Designing a minibinder for a CHC2 zinc finger

A phenylalanine set between two cysteines is the landmark of this site, with arginine- and serine-rich loops close by. The target is a CHC2-type zinc finger domain-containing protein from Planctomycetota, and the binder has 91 residues. All structures and binding effects here come from computation, not measurement.

Target sequence: MPGLDFQLVREQVAMRDVLQLLQFEAVFRRGDQWRGPCPVHGSRSPRSRSFSVDVRLGRYHCFSCGSRGNTLELWAAVNDKSVFAAAVELCELLRVEIPWVTRW

Starting binder: NKEIEKLSKEFKKYFKKNEKRLSKKIKIYLKGLFEYAQTTKDPELAIDILEDSIEVLKEPENLIDDDIEDFIEQRGISIKEIEKLGEKALQ

The binder meets the target through its third helix, its fourth helix and the loop between them. Each step mutates the incumbent, meaning the best binder so far.

1. Phenylalanine 71 to methionine and glutamate 73 to arginine both change the fourth helix. The phenylalanine rests against the target's Phe63 and Ser64, and the glutamate forms a salt bridge with its Arg44. Together they are predicted to be harmless, and the incumbent stays. Met71 keeps only Ser64, while Arg73 puts like charge near Arg44. New contacts elsewhere, including with the target's His61, may compensate.

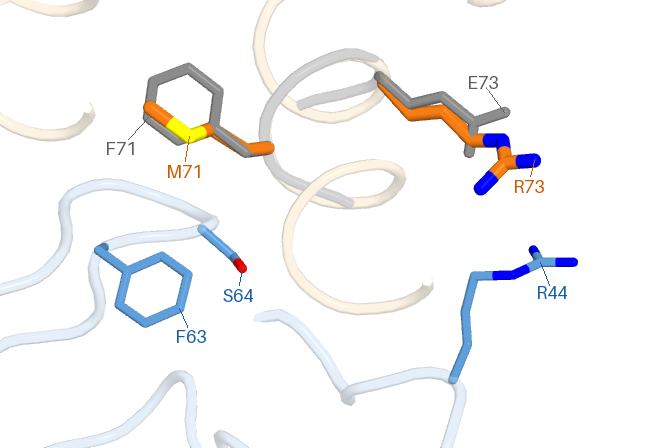
Phenylalanine 71 to methionine and glutamate 73 to arginine, with old side chains gray, new ones orange, and the target's Arg44, Phe63 and Ser64 blue. Each close-up shows one of several predicted models, with close polar atoms joined by dashes; the text follows the consensus of the predictions, so the two can differ.

2. Aspartate 52 to glycine comes with glutamate 73 to aspartate. Asp52, in the third helix, touches the target's Phe63 and pairs with its Arg68, while Glu73 pairs with its Arg44. Predicted binding is stronger, and both mutations carry forward. Gly52 only grazes Phe63, Asp73 keeps the salt bridge, and the binder's Asp66 gains a hydrogen bond to the target's Ser45. The binder may settle differently, but neither mutation can be credited alone.

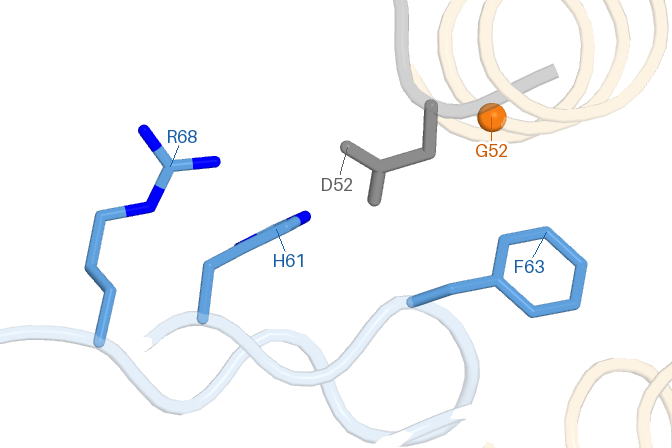
Aspartate 52 to glycine, with the target's His61, Phe63 and Arg68.

3. Aspartate 70 to asparagine alters a fourth-helix residue that hydrogen-bonds to the target's His41 and Arg44 backbone and forms a salt bridge with Arg44. The variant ranks lower. Asn70 is left with a hydrogen bond to Arg44. Since the side chains are similar in size, the missing carboxylate is the likely cause.

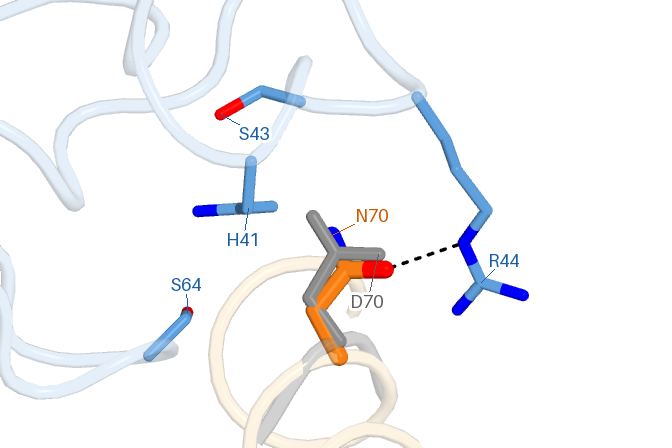
Aspartate 70 to asparagine, beside the target's His41, Ser43, Arg44 and Ser64.

4. Aspartate 67 to glutamate lengthens a fourth-helix side chain. Asp67 hydrogen-bonds to the target's Ser48 and the backbone of Arg49 and Ser50, touches Phe63, and bonds through its own backbone to Ser64. Predicted binding is far weaker. The model cannot place this binder reliably. The charge is unchanged, so those loop hydrogen bonds probably need aspartate's exact reach.

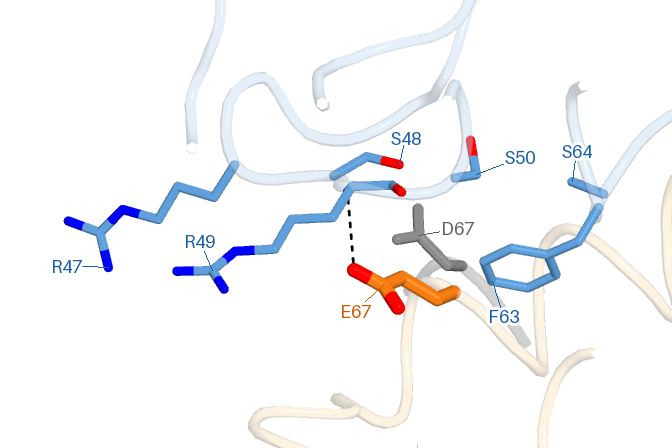
Aspartate 67 to glutamate, with target residues Arg47 through Ser50, Phe63 and Ser64.

5. Glutamate 59 to leucine replaces a binder loop residue that pairs with Arg35, on a target strand. This one comes out behind in the prediction. Leu59 still lies against the arginine but cannot offset its charge. That may explain the drop, though the binder's Asp66 also loses its contacts with the target's Arg44 and Ser45.

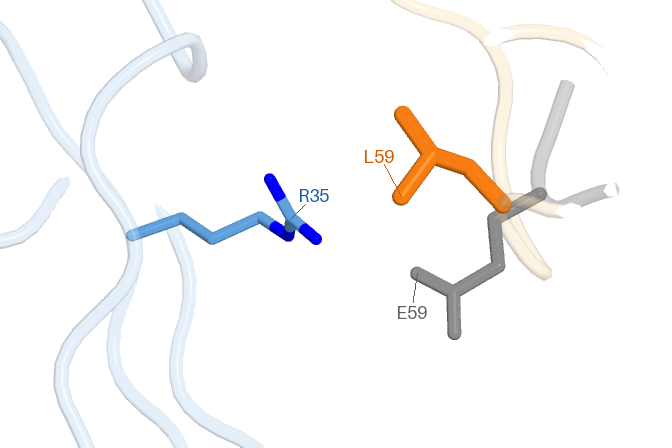
Glutamate 59 to leucine, next to the target's Arg35.

6. Arginine 75 to glutamate reverses a charge on the fourth helix, where the arginine hydrogen-bonds to the backbone of the target's Ser64. The mutation is predicted to be harmful. Glu75 finds no lasting partner on the target, plausibly because a carboxylate cannot donate a hydrogen bond to a backbone carbonyl.

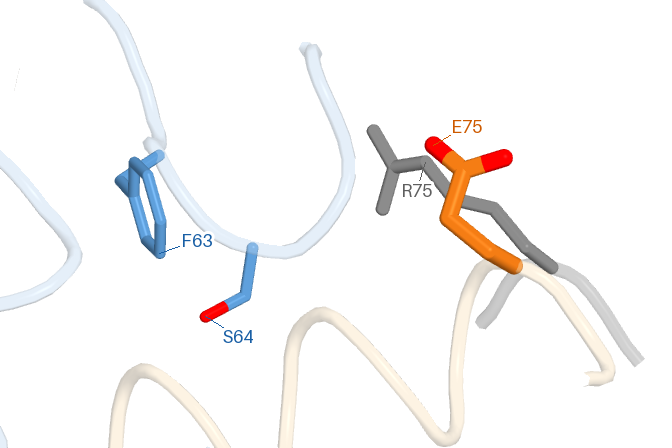
Arginine 75 to glutamate, near the target's Phe63 and Ser64.

7. Glutamate 69 to tyrosine is combined with phenylalanine 71 to serine. On the fourth helix, Glu69 packs and pairs with the target's Arg44, and Phe71 covers its Phe63 and Ser64. The double mutant ranks far lower. Tyr69 touches Arg44 without a salt bridge, and Ser71 reaches only Ser64. Lost charge, lost bulk or both could be responsible.

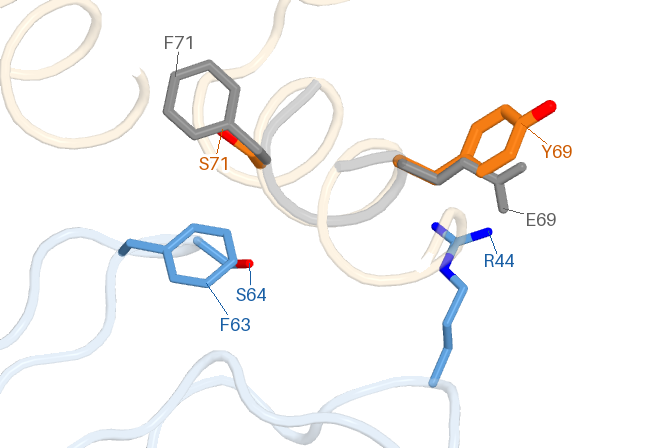
Glutamate 69 to tyrosine and phenylalanine 71 to serine, with the target's Arg44, Phe63 and Ser64.

8. Glutamine 74 to histidine puts a ring where the fourth helix leans on the target's His41 and Cys65. Predicted binding is about the same, so the glutamine stays. His74 keeps Cys65 but loses His41, and new packing from the binder's Leu63 and Ile64 may make up the difference.

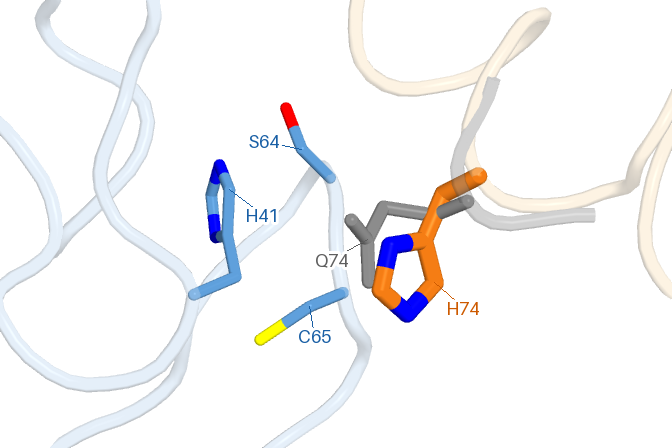
Glutamine 74 to histidine, beside the target's His41, Ser64 and Cys65.

9. Aspartate 67 to leucine offers a similarly branched but nonpolar side chain in place of the one bonded to the target's loop from Ser48 to Ser50. It comes out far behind in the prediction, with no trustworthy bound arrangement. Leucine's side chain cannot accept hydrogen bonds. Taken with step 4, this suggests the position needs both short reach and polar oxygens.

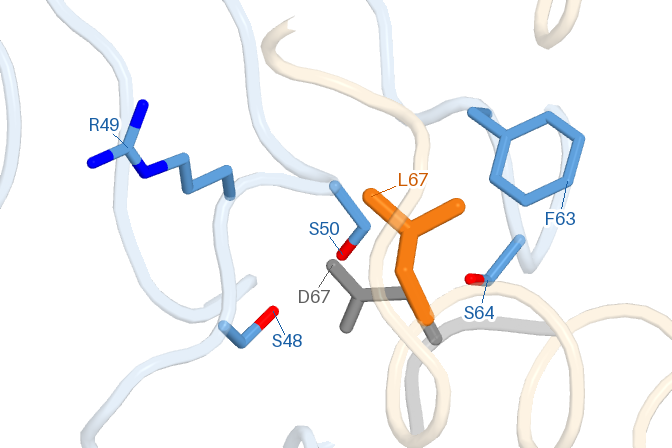
Aspartate 67 to leucine, overlaid on the earlier design's pose, with the target's Ser48, Arg49, Ser50, Phe63 and Ser64.

10. Isoleucine 64 to methionine changes a binder loop residue that rests on the target's Arg47. The swap is predicted to be harmless, but is not kept. Met64 only brushes Arg47 and Arg49, so close packing here appears dispensable, at least with another sizeable nonpolar residue.

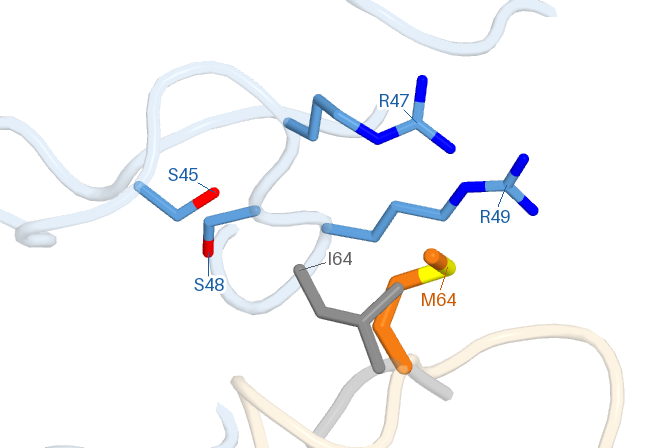
Isoleucine 64 to methionine, with the target's Ser45, Arg47, Ser48 and Arg49.

11. Glutamate 55 to glutamine accompanies aspartate 67 to glutamate. Glu55, in the third helix, hydrogen-bonds to the target's His61, and Asp67 binds its Ser48 to Ser50 loop. Predicted binding is far weaker, and the binder's placement is uncertain. Glu67 did this alone in step 4, so all we learn about Gln55 is that it provides no rescue.

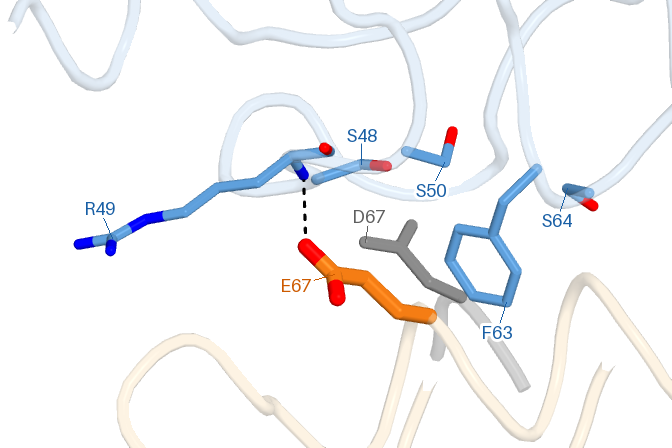
Aspartate 67 to glutamate, among the target's Ser48, Arg49, Ser50, Phe63 and Ser64.

12. Aspartate 70 to tyrosine introduces a large ring where the carboxylate engages the target's His41 and Arg44. The design ranks far lower. No dependable complex emerges. Tyrosine removes the charge, as asparagine does, and its bulk probably also crowds the target's loop, which would explain the larger penalty.

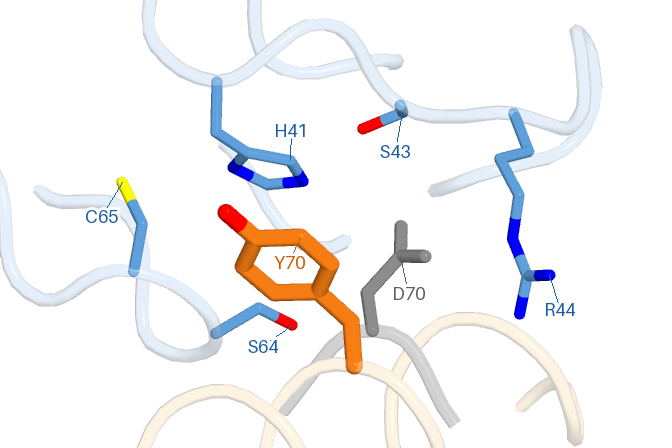
Aspartate 70 to tyrosine, with the target's His41, Ser43, Arg44, Ser64 and Cys65.

13. Phenylalanine 71 to tyrosine adds a hydroxyl to the ring lying against the target's Phe63 and Ser64. This is predicted to be helpful, and the variant becomes the incumbent. Tyr71 keeps the same partners and shows no new hydrogen bond to the target, so its own contacts do not explain the gain. A small shift might, since the binder's Leu63 now meets the target's Phe63 and the binder's Asn62 bonds through its backbone to the target's Arg35.

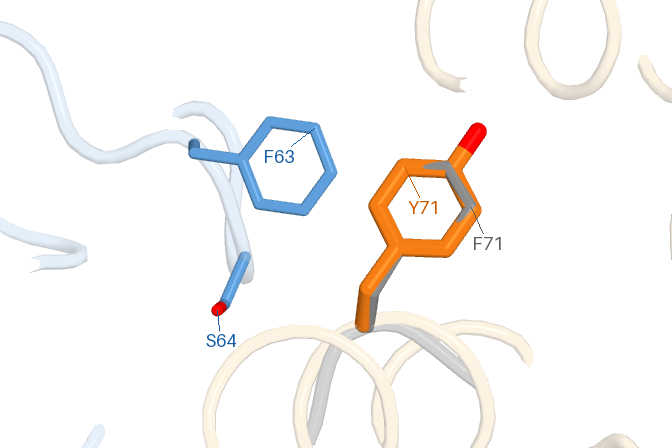
Phenylalanine 71 to tyrosine, against the target's Phe63 and Ser64.

14. Glutamate 69 to glutamine neutralizes a side chain paired with the target's Arg44. The design ranks about level with the incumbent, which stays. Gln69 hydrogen-bonds to the arginine and lies against it. With the binder's Asp70 and Asp73 still supplying charge, a neutral polar partner seems sufficient here.

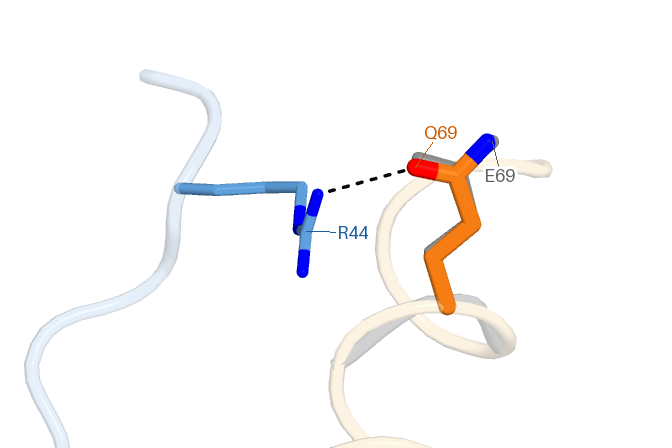
Glutamate 69 to glutamine, facing the target's Arg44.

15. Valine 56 to isoleucine comes with isoleucine 64 to threonine. Val56, in the third helix, contacts the target's Phe63, and Ile64 now lies on its Arg47 and Ser48. The pair is predicted to be very harmful. Ile56 still meets Phe63, Thr64 scarcely reaches Arg47, and the binder's Asp67 and Asp70 lose hydrogen bonds to the target's Ser64 and Arg44 backbone, respectively. Extra bulk at 56 or a smaller, more polar residue at 64 could be disturbing the fit.

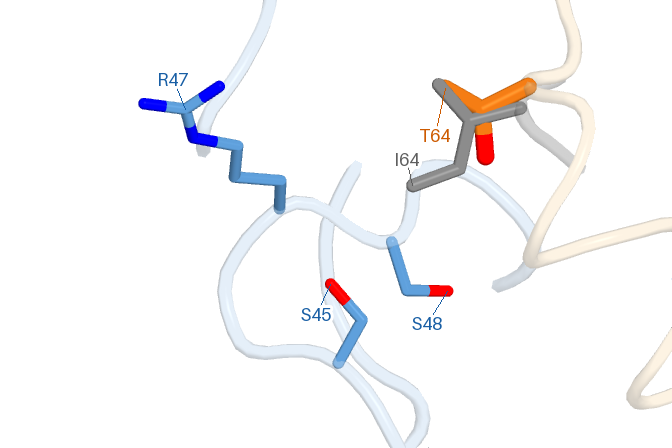
Isoleucine 64 to threonine, with the target's Ser45, Arg47 and Ser48.

16. Glutamine 74 to tyrosine enlarges a residue now touching the target's His41, Ser64 and Cys65. Predicted binding is weaker. Tyr74 keeps His41 and Cys65 but gives up Ser64. Because the smaller histidine is tolerated, size is a likelier problem than having a ring.

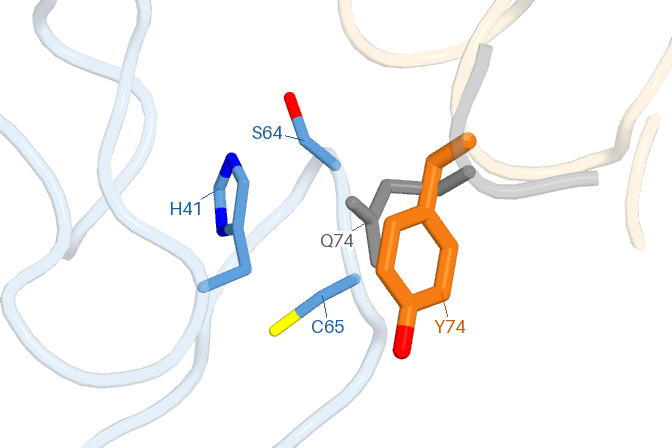
Glutamine 74 to tyrosine, beside the target's His41, Ser64 and Cys65.

17. Asparagine 62 to methionine changes a binder loop residue that touches the target's Arg35 and hydrogen-bonds to it through the backbone. The variant comes out ahead in the prediction and is kept. Met62 packs against the target's Phe28 as well as Arg35, and its backbone now bonds to the target's Arg49. The longer, nonpolar side chain probably suits the aromatic ring and the arginine's hydrocarbon stem.

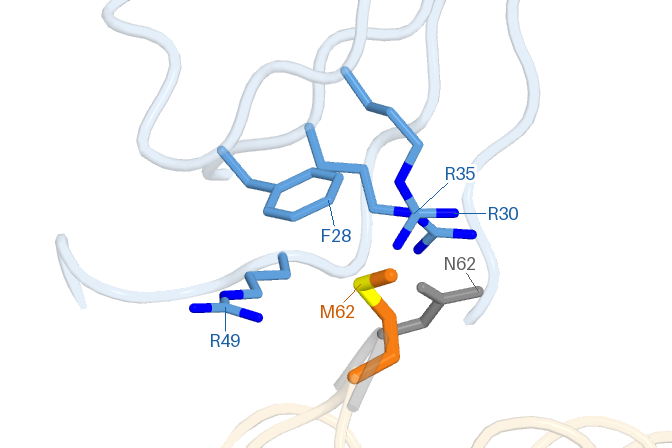
Asparagine 62 to methionine, with the target's Phe28, Arg30, Arg35 and Arg49.

That variant is the best design overall. It carries aspartate 52 to glycine, asparagine 62 to methionine, phenylalanine 71 to tyrosine and glutamate 73 to aspartate. It ranks far higher than the starting binder, with a confidently predicted interface.

Final binder: NKEIEKLSKEFKKYFKKNEKRLSKKIKIYLKGLFEYAQTTKDPELAIDILEGSIEVLKEPEMLIDDDIEDYIDQRGISIKEIEKLGEKALQ

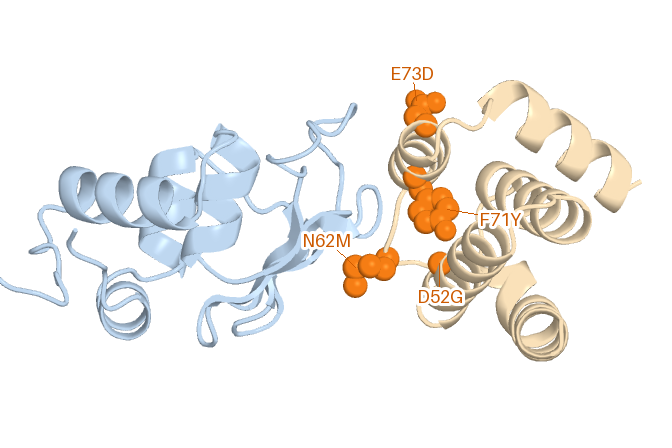
The final complex, with the target pale blue, the binder pale orange and side chains that differ from the start as orange spheres.

So what does this target want? Above all, the predictions favor two short carboxylates on the binder: Asp67 for the target's Ser48 to Ser50 loop, and Asp70 for its His41 and Arg44. Lengthening the first, or neutralizing either, is predicted to weaken binding. The other acids around Arg44 look more negotiable, with glutamine tolerated at binder position 69.

Around the target's Phe63, the preferred design packs Val56, Leu63, Ile68 and Tyr71, although Leu63 and Ile68 are never varied. The predictions also favor methionine at binder position 62 to reach the target's Phe28, glutamate over leucine at 59, a sizeable nonpolar residue at 64, glutamine or histidine at 74, and arginine at 75 for the target's Ser64 backbone. They argue against tyrosine at 70 or 74, an acid at 75, and the combinations of Tyr69 with Ser71 and Ile56 with Thr64.